# Nanobody mutations against a cupin domain protein

The target was an (S)-ureidoglycine aminohydrolase cupin domain-containing protein from Actinomycetota, possibly a single domain of it.

Target sequence: MSHPPVVASTWQSLFDRLEDWGLKPGADSGTPMTRGCVLKTWQNVETGLWECTPGGWTVEDRPDEESVIILAGRARVTDADGTVNVISEGSTVVFPRGWYGRWDVEETIVKYYVSIR

Starting nanobody, numbered sequentially: QVQLQESGGGLEQAGDSLRLSCAASGLTFNIELAGWFRQAPGKEREFVAYIDLKKDKIYYTNSVKGRFTISRDNAKNTVYLQMNSLKPEDTAVYYCARVEKPSIHVNRRGKYYWGQGTQVTVSS

Computed backbone of the complex, before any changes:
């Protein structure tokens, strides 16, 4: 039997499927709570939708490569050298494995992600 | 089945101290987070203090640093919150939590287990 594509007509249609994924690990500012919906997992790869409320955390030695498009909200991403990138609806970001930095979510973020461990 | 039991809440005056306890039973898996959250009327639940058990690192929300201390007794599966120099803004329902160690995927977190909550009220 063939493997049909996973389809959602709009990303908003997935909101009823978001599951509570809890406090963002490493949170040290606010209480960034996450929800998520896994669309597909195979081997070391996962793709899905992720929502995070305002708050901040550090990232140390990121264990995965992650490709992201921001669907809603706004955040500041600060690199190890202090460079700040503001991301919002439409922003495309690739977080490389081994990355050190920081997220500060200012308006509830929604991202579509592909994570490769 | 996992059960978390908070105790130690109550009515205090500003400047007083209070110690919350949270005993866990039924834990049959590794835990990555143990800690305390609170929810004041009309506000969202916020973290107060937690232990990242994998890194053995403790986090405090800014408003409680220097006043609150989280600790644990692994033999009793119990986590404590020592609350000194209490302020009226500390008034909330305090919830203890344990988080199951997650899968290999970075964005997902393990299942959260919550206590029923204990009320802390601080009057001026």
């Amino acid at each position: 039997m063939s493997h049909p594509p996973v389809v959602a007509s709009t990303w908003q249609s997935l909101f009823d499927r978001l599951e509570d994924w809890g406090l963002k690990p490493g949170a040290d500012s606010g209480t960034p709570m996450t929800r998520g919906c896994v669309l597909k997992t195979w081997q070391n790869v996962e793709t899905g939708l992720w929502e995070c409320t305002p708050g901040g955390w550090t990232v140390e030695d990121r264990p995965d490569e992650e490709s992201v498009i921001i669907l809603a909200g706004r955040a500041r991403v600060t690199d190890a050298d202090g460079t700040v990138n503001v991301i919002s609806e439409g922003s495309t970001v690739v977080f490389p494995r081994g990355w050190y930095g920081r997220w500060d979510v200012e308006e509830t973020i929604v991202k579509y992600y592909v994570s490769i461990r | 089945q996992v059960q978390l039991q908070e105790s130690g809440g109550g009515l205090e005056q500003a400047g007083d101290s209070l110690r919350l306890s949270c005993a866990a039973s039924g834990l049959t898996f590794n835990i990555e987070l143990a800690g305390w959250f609170r929810q004041a009327p009309g506000k969202e639940r916020e973290f107060v203090a937690y232990i990242d058990l994998k890194k053995d690192k403790i986090y405090y929300t800014n408003s409680v640093k220097g006043r609150f201390t989280i600790s644990r007794d692994n033999a009793k599966n119990t986590v404590y919150l020592q609350m000194n120099s209490l302020k009226p803004e500390d008034t909330a329902v305090y919830y203890c939590a344990r988080v199951e160690k997650p899968s290999i995927h970075v964005n997902r977190r393990g299942k959260y287990y919550w206590g029923q909550g204990t009320q802390v009220t601080v009057s001026s």

All structures and binding effects described here were inferred by computation, not observed.

## Y59->F/R109->I

Nanobody Y59, in CDR2, rested on target G26, while R109, in CDR3, lay against target W21 and P25. The mutant ranked lower than the starting design. It could not be placed reliably on the target, and the loss could have come from either the missing hydroxyl or the shorter, branched isoleucine.

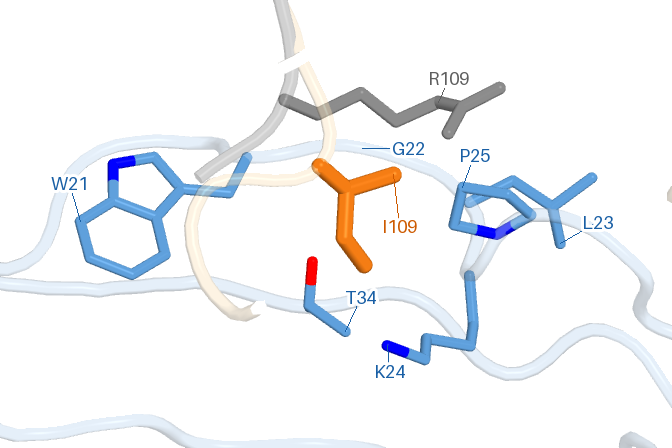
R109->I near target W21 and P25, with the old side chain gray, the new one orange and target residues blue. Only one of the repeated predictions is pictured each time, with dashes for its possible hydrogen bonds; only those that persist from model to model count as bonds in the text.

## I104->F/Y112->F

In CDR3, the I104 backbone hydrogen-bonded to target R117. Y112 contacted target G22 and hydrogen-bonded to the target L23 backbone. This pair was predicted to be very harmful. No dependable pose emerged to distinguish added bulk at 104 from hydroxyl removal at 112.

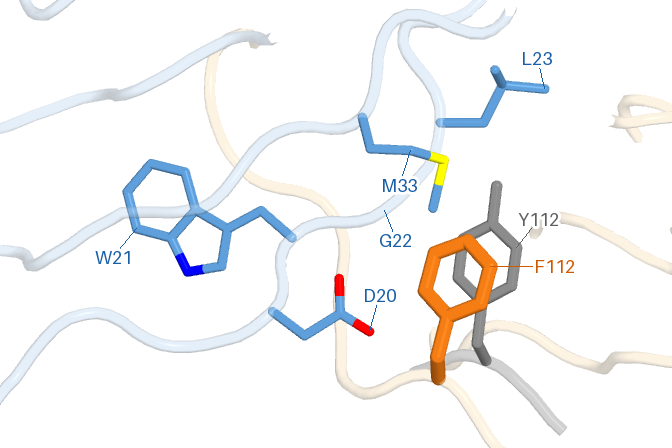
Y112->F near target G22 and L23.

## L33->Q

L33, in CDR1, had no persistent target contact. The glutamine mutant was inferior by the score. Its binding mode was uncertain, and contacts did not explain the decline.

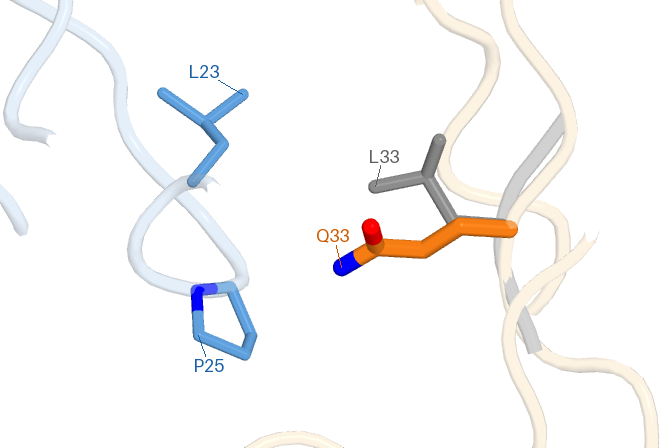
L33->Q near target L23 and P25.

## L33->D/R108->I

Besides L33, this mutant changed CDR3 residue R108, which lay against target W21, V38 and E46 and formed a salt bridge with E46. A much weaker binder was expected, and its position was unresolved. Isoleucine cannot form that salt bridge, although the new charge at 33 may also have hurt.

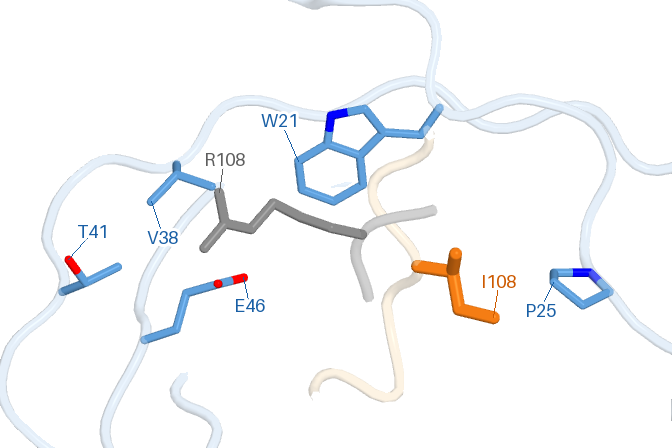
R108->I near target W21, V38 and E46.

## Y50->S/N107->S

Y50, in CDR2, contacted target L23 and hydrogen-bonded to the backbone of target G26 and A27. N107, in CDR3, nestled against target W21, W50 and Y113, hydrogen-bonding to target E66 and K111. The double mutant ranked far lower and lacked a trustworthy pose. Serine was probably too short to reproduce the interactions at one or both sites.

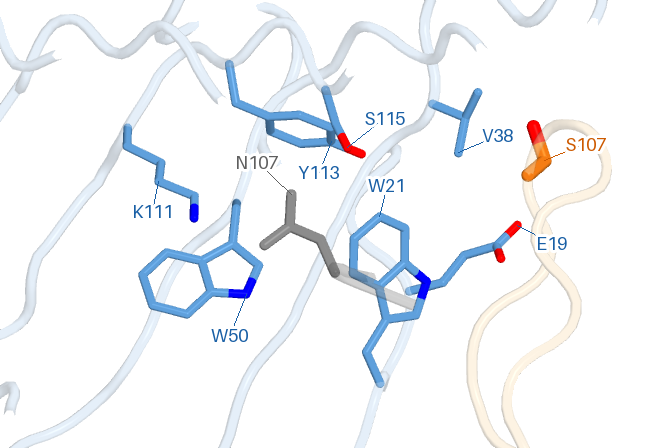
N107->S laid onto the earlier design's pose, near target W21, W50, K111 and Y113.

## Y50->S/R108->Q

These mutations replaced Y50, at the target's G26–A27 loop, and R108, the partner of target E46. They were predicted to be harmful, so the starting sequence remained the working design. Placement was again uncertain. Glutamine is polar but uncharged, so losing the salt bridge, the tyrosine's contacts or both could account for the result.

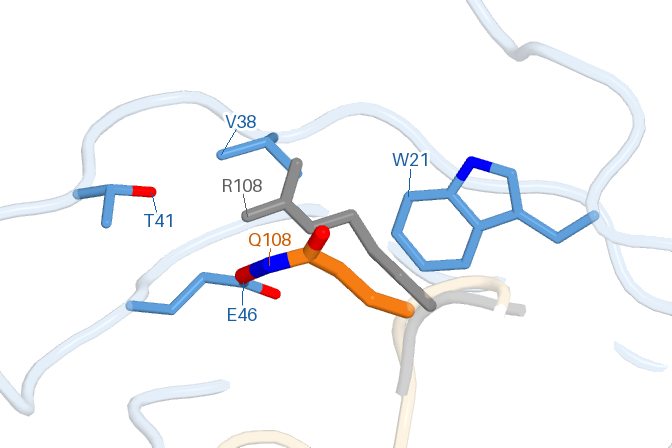
R108->Q near target W21, V38 and E46.

## K55->R/H105->F

K55, in CDR2, only grazed target E60, whereas H105, in CDR3, lay across target T41, N44, V45 and E46. The mutant was superior by the score and became the working design.

R55 hydrogen-bonded to the target T58 backbone, and F105 kept the histidine's partners. Elsewhere, Y59 reached target D28, I104 packed against target R117, and R108 hydrogen-bonded to target T41. Arginine's longer reach or the more hydrophobic ring may have helped, but their effects were not separated.

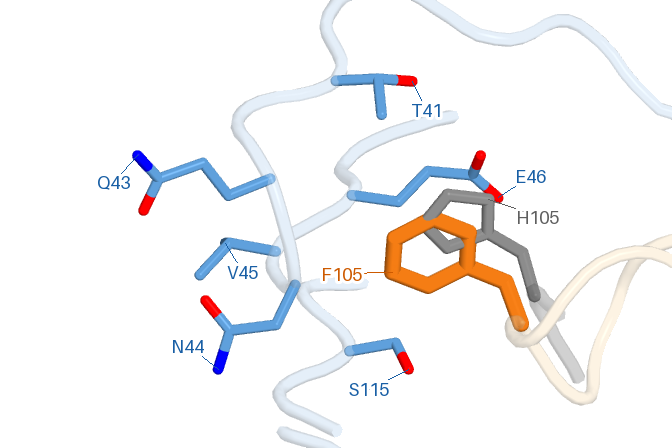
H105->F beside target T41, N44, V45 and E46.

## V99->Q

V99, in CDR3, made no lasting contact with the target. With glutamine there, the nanobody was expected to be a stronger binder, and the mutation was retained.

Q99 hydrogen-bonded to the target W21 backbone, and framework F37 gained contact with target T31. Meanwhile, R108 lost its hydrogen bond to target T41, and Y112 lost its bond to target L23. The likely benefit was a longer, polar side chain reaching backbone that valine could not engage.

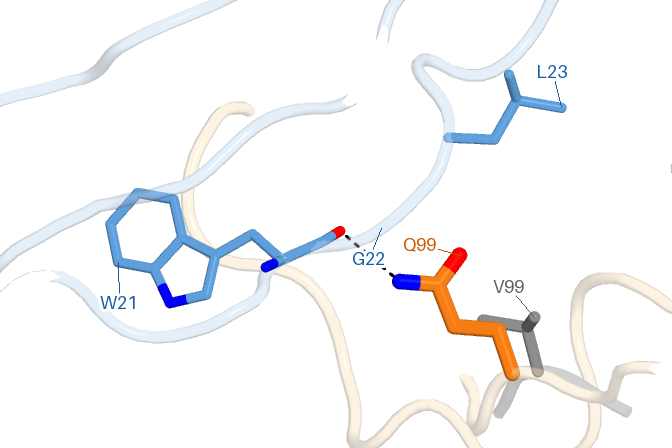
V99->Q beside target W21, G22 and L23.

## F105->Y/R109->K

F105 covered target T41 and N44–E46, and R109 adjoined target W21 and P25. Although both substitutions were conservative, the mutant was greatly inferior by the score. With no credible pose, the decline could not be traced to the added hydroxyl or to the exchange of a flat guanidinium for an amine.

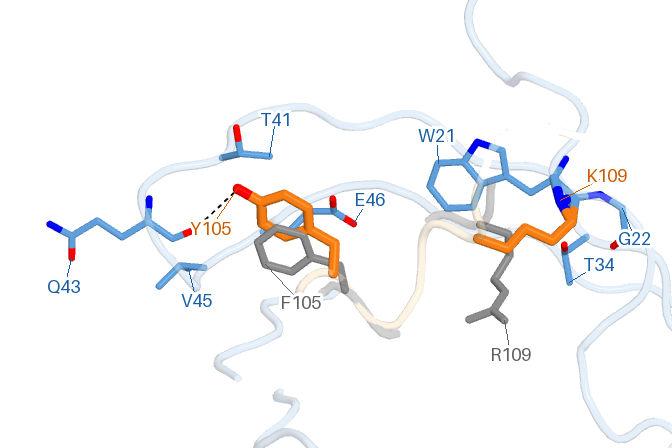
F105->Y/R109->K with nearby target residues including W21, T41, V45 and E46.

## D52->L/Y112->L

D52, in CDR2, sat at the fringe of target P25 and G26, and Y112 still touched target G22. The two leucines together were predicted to be helpful and entered the working design.

L52 remained marginal, L112 kept the contact with target G22, and framework F47 lost contact with target L23. These contacts did not explain the gain, though removing a charge beside a nonpolar loop segment was one possible cause.

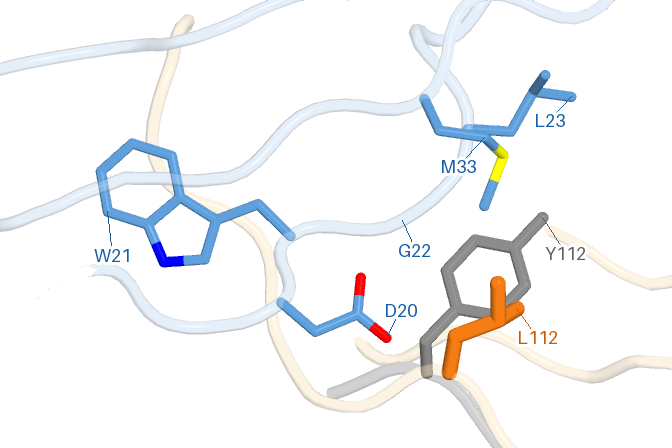
Y112->L near target G22, L23 and M33.

## L33->P/R108->F

L33 now rested against target L23, while R108 retained its contacts with target W21 and V38 and its salt bridge to target E46. This mutant ranked far below the working design.

P33 had no stable contact, and F108 kept target W21 and V38 but lost E46. F37 gained target M33, while F47 lost target D28 and F105 lost target R117. Hydrophobic packing apparently could not replace the charge pair, although proline may also have disturbed CDR1.

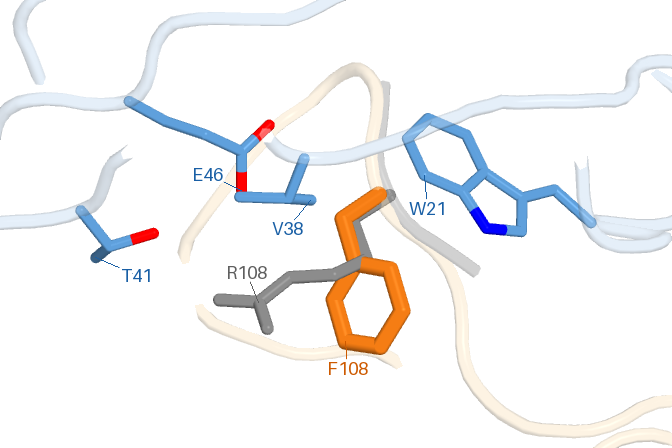
R108->F near target W21, V38 and E46.

## Y50->V/L112->T

Y50 engaged target L23 and the G26–A27 backbone, and L112 lay on target G22. The mutant was expected to be a far weaker binder. No reliable complex was obtained. Valine lacks tyrosine's reach and hydroxyl, consistent with the serine mutants, but the smaller, polar threonine could have contributed.

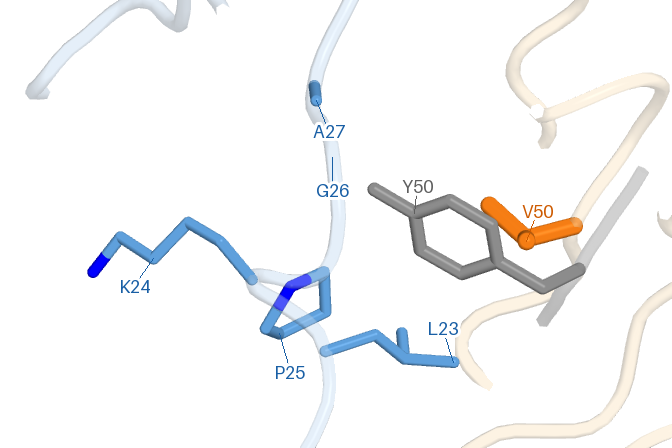
Y50->V beside target L23, G26 and A27.

## L52->Y/N107->L

L52 only brushed target P25 and G26. N107 sat against target W50 and Y113, hydrogen-bonded to target E66 and K111. The changes were predicted to be strongly harmful, and the pose became uncertain. Leucine resembles asparagine in size but cannot satisfy those charged partners, a plausible cause alongside the extra bulk at 52.

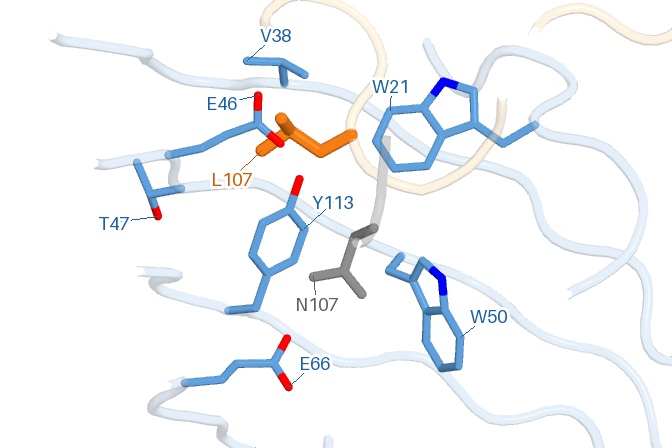
N107->L laid onto the earlier design's pose, near target W50, E66 and Y113.

## I104->P/R109->W

I104 packed against target R117 and hydrogen-bonded to it through its backbone. R109 touched target W21 and P25, close to the like charge of target K24. The mutant ranked higher and was carried forward.

P104 kept the packing without the hydrogen bond, and W109 rested on target P25. R108 stopped packing against target E46 but kept the salt bridge. Tryptophan may have relieved repulsion while offering proline a broad ring face. Charge removal alone seemed insufficient, given the earlier mutant containing I109.

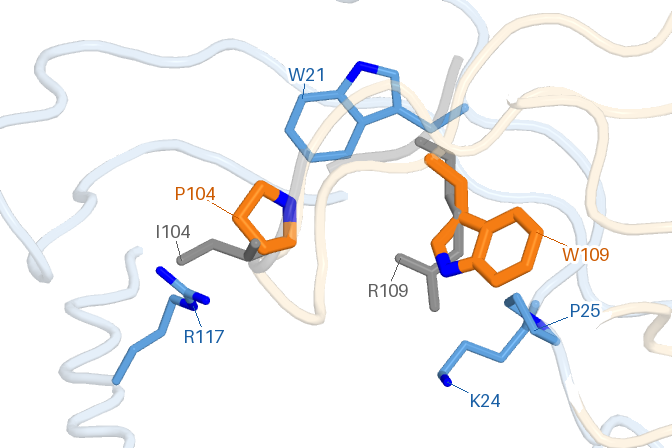
I104->P/R109->W near target W21, K24, P25 and R117.

## P104->I

This reversion replaced the proline lying against target R117. It was predicted to be harmless, with no clear gain, and P104 was kept. Isoleucine preserved the packing and restored the backbone hydrogen bond, which apparently mattered little. The preceding improvement therefore probably came from W109.

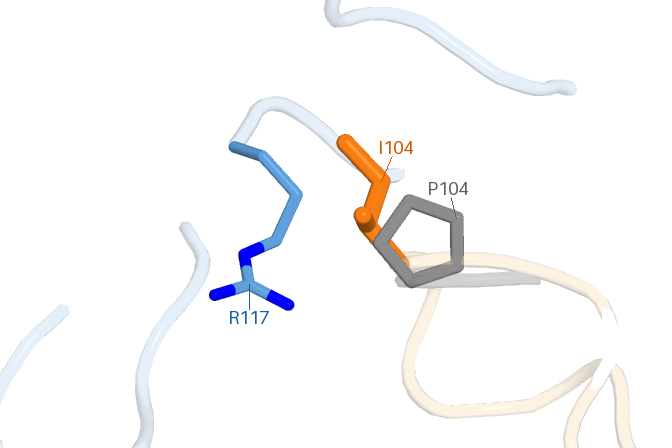
P104->I beside target R117.

## F105->Y

F105 contacted target T41, N44, V45, E46 and R117. Tyrosine ranked about level with it, leaving the working design unchanged. Y105 kept those contacts and added a hydrogen bond to the target Q43 backbone, which perhaps only replaced bonding to water. This tolerance pointed to R109->K as the likelier liability in the earlier pair, although the background had since changed.

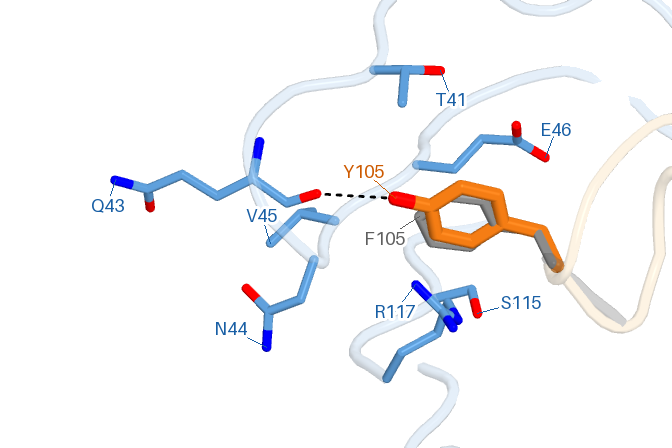
F105->Y beside target T41, Q43, N44, V45, E46 and R117.

## The design with D52->L/K55->R/V99->Q/I104->P/H105->F/R109->W/Y112->L

This design was the best overall, ranking far above the start with a confidently modelled interface.

Final sequence: QVQLQESGGGLEQAGDSLRLSCAASGLTFNIELAGWFRQAPGKEREFVAYILLKRDKIYYTNSVKGRFTISRDNAKNTVYLQMNSLKPEDTAVYYCARQEKPSPFVNRWGKLYWGQGTQVTVSS

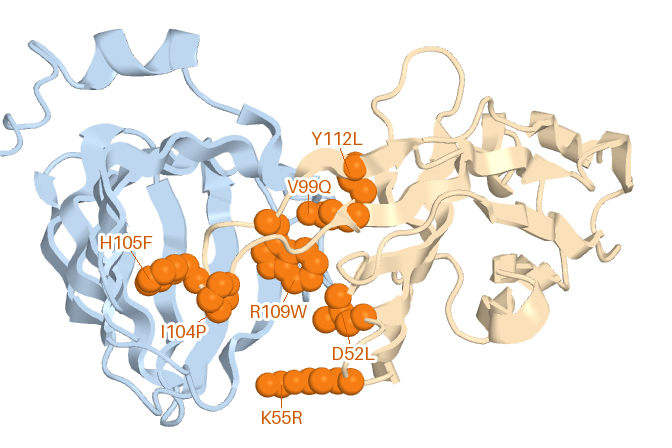
The final complex, with the target pale blue, the nanobody pale orange and side chains that differ from the start as orange spheres.

## What the predictions favored

The predictions favored polar anchors surrounded by hydrophobic packing. In CDR3, these anchors were an amide at 107 for target E66 and K111, a long positive side chain at 108 for target E46, and glutamine at 99 for the backbone of target W21 and L23. Around them, the models preferred an aromatic ring at 105 over target T41 and N44–E46, and tryptophan at 109 against target P25. Proline or isoleucine suited 104, while V106 touched target P63 and D64, and L112 touched target G22 and M33.

The target's L23–T31 stretch was held by Y50, with its ring and backbone-directed hydroxyl, supported by nanobody F37, F47 and Y59. Nanobody K57 formed a salt bridge with target E60.

The predictions argued against shrinking Y50, replacing N107 or neutralizing R108, though each was tested only alongside another mutation. Replacing L33 was also disfavored, as probably was lysine at 109. Extra hydrogen bonds at 104 and 105 brought no predicted advantage.